The target is a bacterial DUF2480 family protein, or possibly one domain of it: MKTIFLDDFLINGILKEKAFNEKVNKLNWDEFIDKRVLIKGCTNVPVPTWAYLIITARLSQKAKRIYFGEIKRPIEIYNREKSND

The starting design is an 80-residue minibinder: NEEEESPFLSKKALKAWVRFFIERGMSKELMKIIKIEEKNEPGNSKSVKRTLKAAKDVFKELIKDPKNKKYKKLYKKYFQ

The site centers on a target helix bearing Thr49, Trp50, Tyr52, Leu53, Thr56 and Ala57. Around it lie strand residues Phe68 and Ile75 to Tyr78, the loop from Pro46 to Pro48, a stretch including Lys16 and Glu17, and the tail ending at Asp85. Every structure and outcome here reflects a computer model's view of the interface, and none is a laboratory measurement. Each candidate carries one replacement and is compared with the parent sequence, the best design up to that point.

Q: Arg24, in the binder's first helix, only grazes the target's Gln61 and Asn84. What does R24T do?

A: It is predicted to be tolerated, and the parent sequence stays. Thr24 has no lasting contact with the target, which suggests that the arginine's light touch adds little.

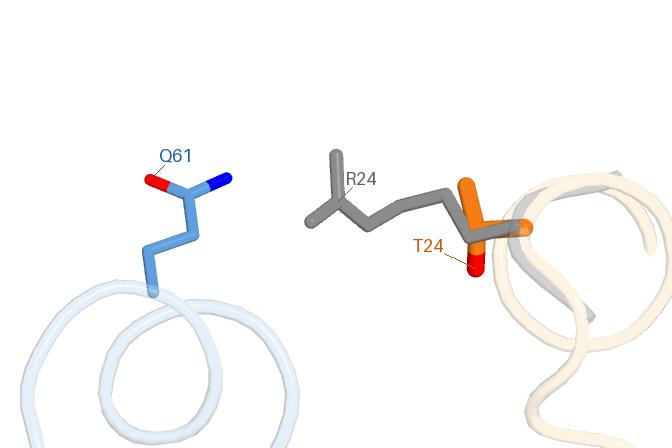
R24T is shown near the target's Gln61, with the old side chain in gray, the new one in orange and the target in blue. Only one of the repeated predictions is pictured each time, with dashes for its possible hydrogen bonds; the text goes by what most predictions agree on, which may be fewer bonds.

Q: Glu29, in the binder's second helix, rests against the target's Tyr78, hydrogen-bonds to Ser83 and lies near the similarly charged Asp85. How does E29F fare?

A: It scores below the parent sequence and is dropped. Phe29 lies against the target's Ile77 and Tyr78, but the Ser83 bond is gone. Removing the charge clash is apparently not enough, and a wholly nonpolar ring may suit the polar tail poorly.

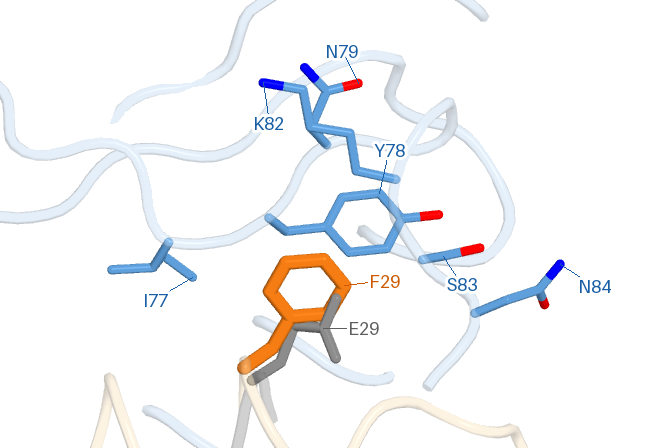
E29F is shown with the target's Ile77, Tyr78, Ser83 and Asn84.

Q: Starting again from binder Glu29, beside the target's Tyr78, Ser83 and Asp85, what happens with E29H?

A: This candidate comes out ahead in the prediction and becomes the parent sequence. His29 packs against the target's Tyr78 and Asn84. Elsewhere, binder Lys28 meets Asn84 and binder Glu37 gains hydrogen bonds to Thr49, while binder Ile33 leaves Ile77. Histidine probably works because it sheds the negative charge yet remains polar.

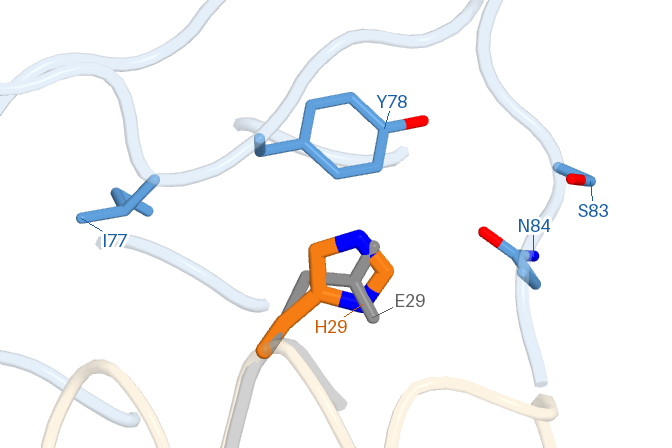
E29H is shown with the target's Ile77, Tyr78, Ser83 and Asn84.

Q: Phe21, in the binder's first helix, sits on the target's Leu53, Thr56 and Ala57. What is the effect of F21I?

A: The candidate is predicted to bind much more weakly and is discarded. Ile21 keeps Leu53 and Ala57 but misses Thr56. Binder Glu37 also loses its bonds to the target's Thr49, and binder Ser47 leaves Pro48. A shorter, branched side chain likely cannot cover the helix face as a flat ring does.

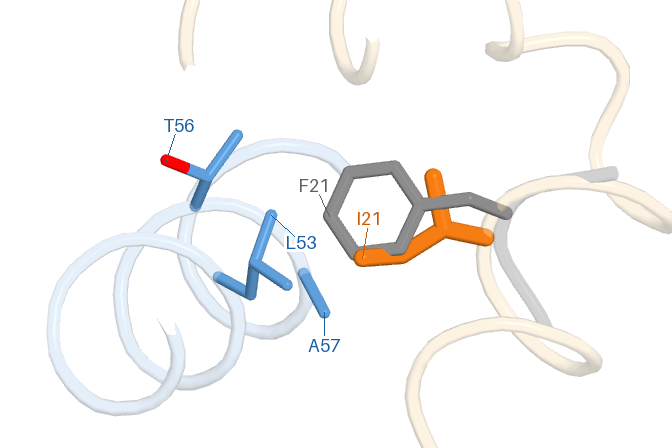
F21I is shown with the target's Leu53, Thr56 and Ala57.

Q: Ser47, in the binder's third helix, touches the target's Pro48 and hydrogen-bonds to both the backbone and side chain of Thr49. How does S47L compare?

A: The calculation strongly disfavors it, so the parent sequence stands. Leu47 still touches Pro48, but neither it nor binder Glu37 bonds to Thr49. Leucine has no hydroxyl, and its bulk may also crowd this small polar network.

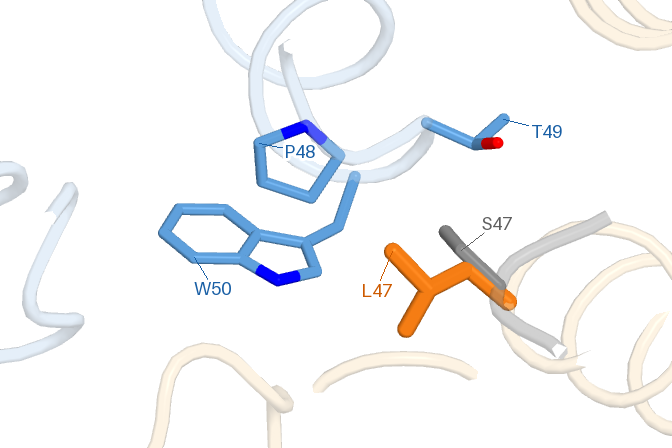
S47L is shown with the target's Pro48, Thr49 and Trp50.

Q: Met26, in the binder's second helix, nestles against the target's Ser60 and Tyr78. What follows from M26L?

A: The candidate falls behind in the prediction and is set aside. Leu26 keeps Tyr78 and makes a backbone hydrogen bond to Asp85, but no longer reaches Ser60. Methionine's longer, more flexible chain may simply fit this space better.

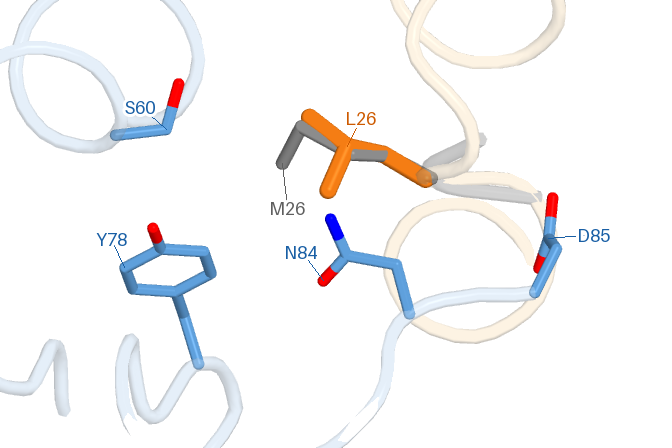
M26L is shown with the target's Ser60, Tyr78, Asn84 and Asp85.

Q: Glu37, in the binder's second helix, packs against the target's Thr49 and Tyr52 and hydrogen-bonds to the backbone and side chain of Thr49. What does E37Q do?

A: It is predicted to bind more tightly, and the parent sequence now carries both E29H and E37Q. Gln37 keeps the packing and the bond to the Thr49 side chain, while its backbone partner becomes the target's Val47. Binder Ile33 regains Ile77, and binder Ile36 meets Ile75. Unlike glutamate, an amide can donate a hydrogen bond to a backbone carbonyl, which plausibly explains the gain.

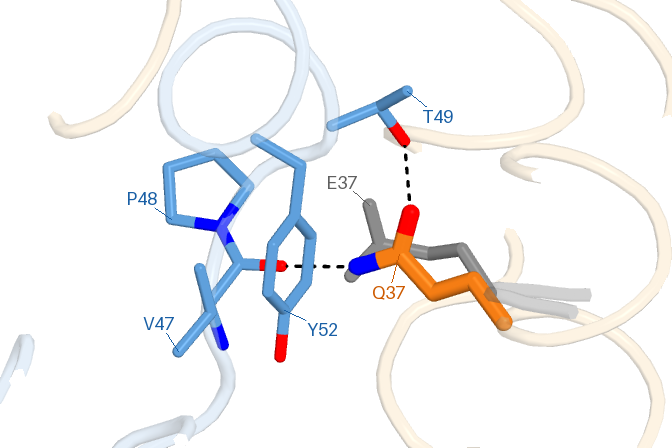
E37Q is shown with the target's Val47, Pro48, Thr49 and Tyr52.

Q: Lys32, in the binder's second helix, hydrogen-bonds to the backbone of the target's Glu76 and leans on Ile77. How does K32M fare?

A: It scores level with the parent sequence, which is retained. Met32 keeps the Ile77 contact without the hydrogen bond, so that bond seems dispensable.

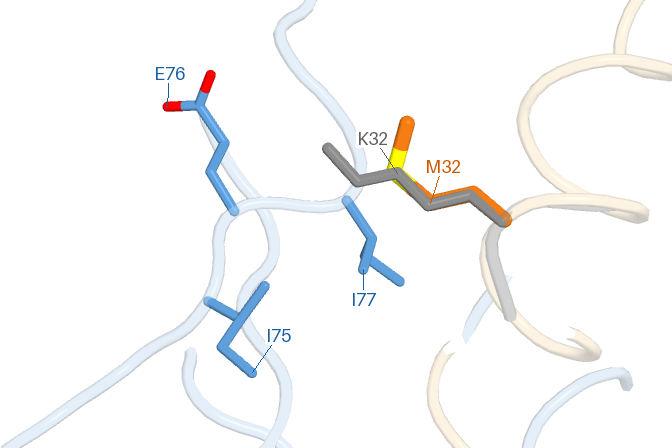
K32M is shown with the target's Ile75, Glu76 and Ile77.

Q: Glu41, in a binder loop, lies against the target's Tyr52 and hydrogen-bonds to it. What happens with E41V?

A: The calculation has no real preference, and Glu41 stays. Val41 makes no persistent target contact, and binder Asn44 slips off the target's Pro46. These loop contacts appear to contribute little.

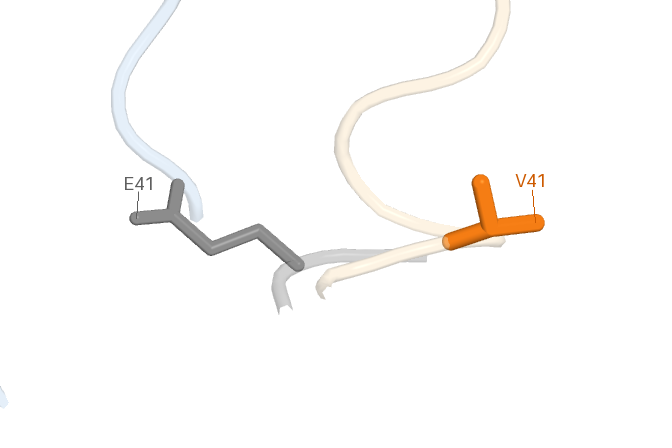
E41V is shown with the old binder laid onto the new pose and no target residue near enough to draw.

Q: Leu14, in the binder's first helix, just brushes the target's Trp50. What is the effect of L14A?

A: It is predicted to be damaging and is not kept. Ala14 has no stable contact with the target. So faint a lost contact hardly explains the result, and leucine may instead help support the binder's own fold.

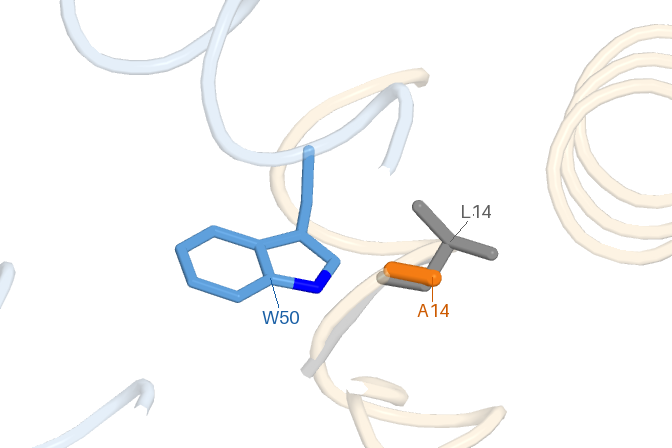
L14A is shown with the target's Trp50.

Q: Binder Arg24 still makes only glancing contact with the target's Gln61 and Asn84. How does R24L compare?

A: This candidate scores below the parent sequence and is dropped. Leu24 skims the target's Ala57, Gln61 and Asn84, but binder Trp17 and Phe20 lose Ala57, and binder Ile33 loses Leu53. Since threonine is tolerated, the likely trouble is that leucine disturbs nearby packing, rather than that arginine is missed.

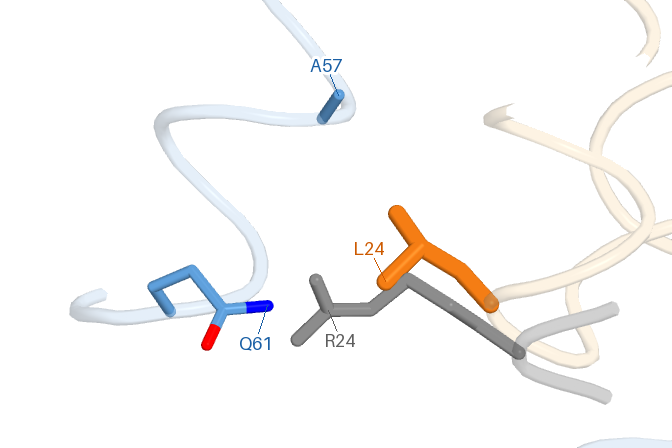
R24L is shown with the target's Ala57 and Gln61.

Q: Pro7, in the binder's opening loop, hydrogen-bonds through its backbone to the target's Trp50. What does P7Q do?

A: The prediction is essentially unchanged, as is the parent sequence. Gln7 makes the same backbone bond, which evidently does not require a proline ring.

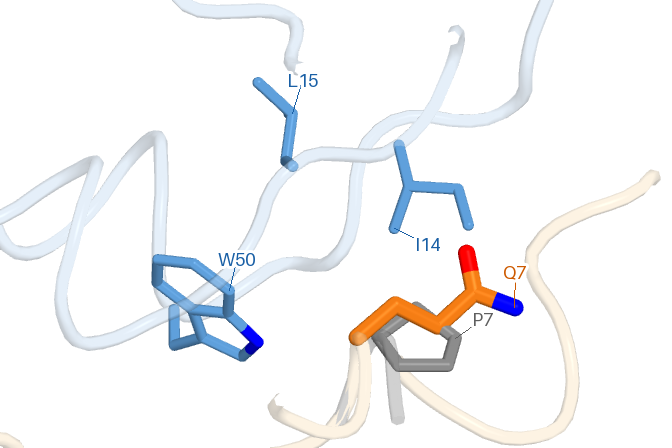
P7Q is shown with the target's Ile14, Leu15 and Trp50.

Q: Binder Lys32 bonds to the target's Glu76 backbone and touches Ile77. What follows from K32V?

A: The replacement is predicted to be tolerated but brings no advantage, so lysine stays. Val32, like methionine, holds only the Ile77 contact. Modest nonpolar contact seems sufficient here.

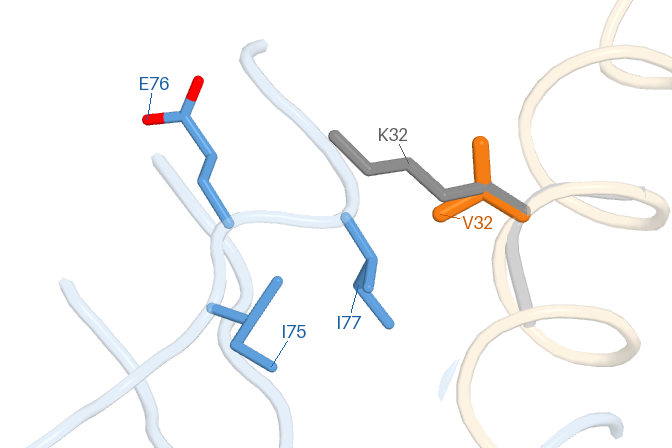
K32V is shown with the target's Ile75, Glu76 and Ile77.

Q: Binder His29 packs against the target's Tyr78 and Asn84. With Gln37 now present, how does H29E fare?

A: It is disfavored by the calculation, and histidine is kept. Glu29 recovers its bond to the target's Ser83 but again sits near Asp85, while binder Lys28 loses its contacts with Ser83, Asn84 and Asp85. This supports the inference that negative charge here unsettles the target's tail.

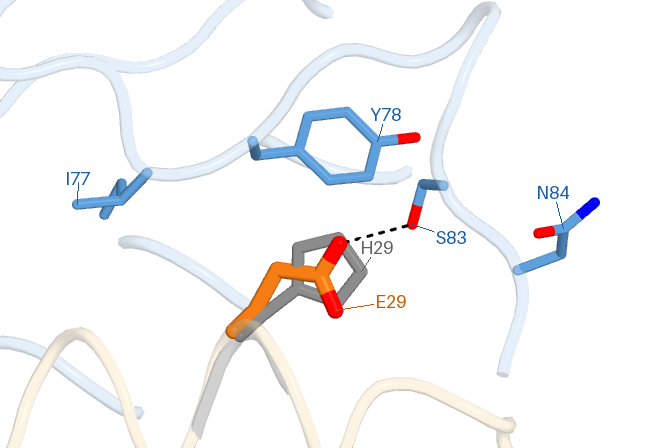
H29E is shown with the target's Ile77, Tyr78, Ser83 and Asn84.

Q: Binder Pro7 engages the target's Trp50 through a backbone hydrogen bond. What happens with P7F?

A: It scores about the same as the parent sequence and is not carried forward. Phe7 keeps the bond and adds packing against the target's Ile14, Pro46, Val47 and Pro48. Binder Glu3 also reaches Ile14, and binder Ser6 reaches Lys16 and Glu17. The contacts do not explain why this larger interface brings no gain.

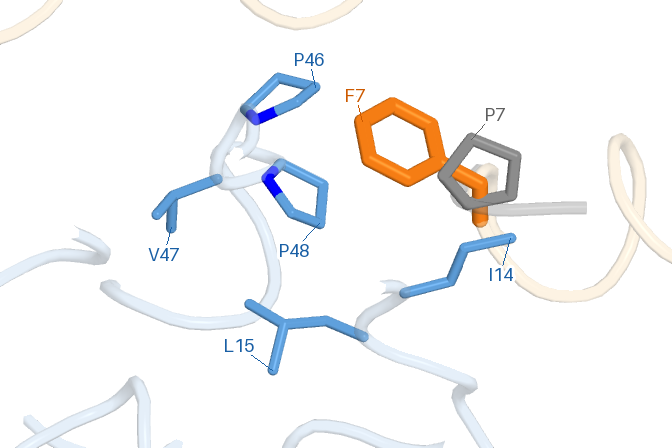
P7F is shown with the target's Ile14, Leu15, Pro46, Val47 and Pro48.

Q: Binder Phe21 covers the target's Leu53, Thr56 and Ala57. What is the effect of F21Y?

A: The candidate comes out even in the prediction, and Phe21 remains. Tyr21 packs against Leu53 and Ala57 and hydrogen-bonds to their backbones, while binder Met26 loses the target's Ser60. Tyrosine and isoleucine both give up Thr56, so the aromatic ring probably matters more than that particular contact.

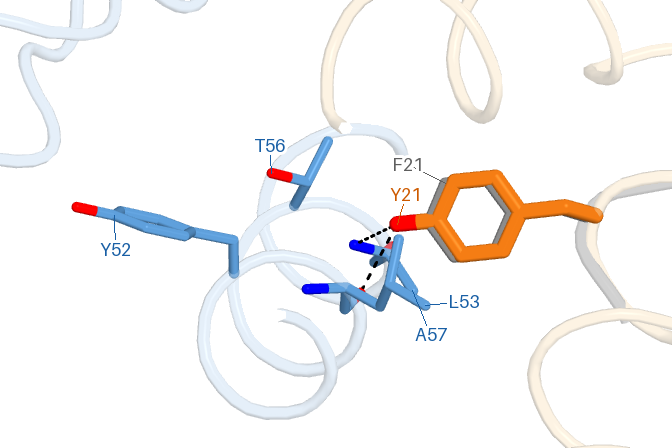
F21Y is shown with the target's Tyr52, Leu53, Thr56 and Ala57.

Q: Binder Leu14 lies just within reach of the target's Trp50. How does L14Y compare?

A: It is predicted to bind more weakly and is set aside. Tyr14 packs against Trp50 and hydrogen-bonds to its backbone, so the contacts do not account for the decline. With alanine also disfavored, this position may need leucine's intermediate size and shape.

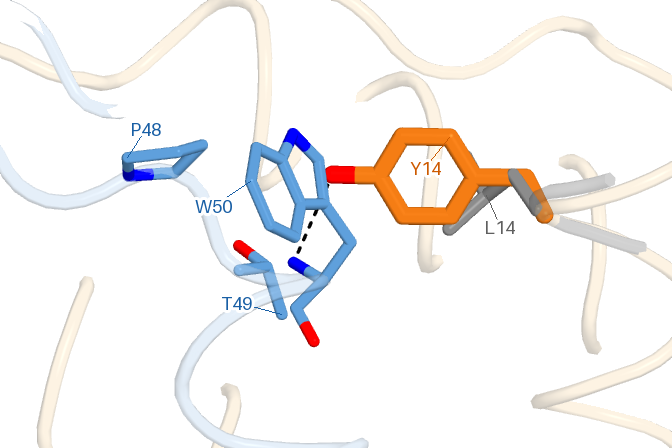
L14Y is shown with the target's Pro48, Thr49 and Trp50.

The best design overall carries E29H and E37Q. It scores above the starting design, and its interface is predicted with confidence: NEEEESPFLSKKALKAWVRFFIERGMSKHLMKIIKIQEKNEPGNSKSVKRTLKAAKDVFKELIKDPKNKKYKKLYKKYFQ

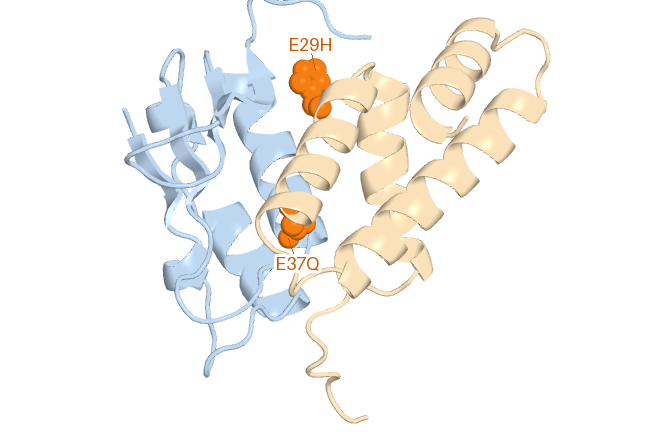
The final complex is shown with the target in pale blue, the binder in pale orange and the side chains changed by E29H and E37Q as orange spheres.

The predictions favor a binder that covers the target's central helix with nonpolar side chains and meets the neighboring loop and tail with polar ones. Binder position 21 prefers an aromatic ring, phenylalanine or tyrosine, over the target's Leu53 and Ala57. Binder Trp17, Phe20, Leu30, Ile33 and Ile36 supply the surrounding packing, though no candidate tests them directly. Methionine is favored over leucine at binder position 26, and leucine over alanine or tyrosine at 14.

Around the target's Val47 and Thr49, the calculation favors a small hydroxyl side chain at binder position 47 and a neutral amide at 37. Beside the target's Tyr78 and tail, it favors histidine at binder position 29. Binder positions 7, 32 and 41 accept the replacements tried, without benefit.

The largest predicted losses come from isoleucine at binder position 21 and leucine at 47. The predictions also argue against glutamate or phenylalanine at 29, against leucine at 24, and against assuming that more contacts make a better design.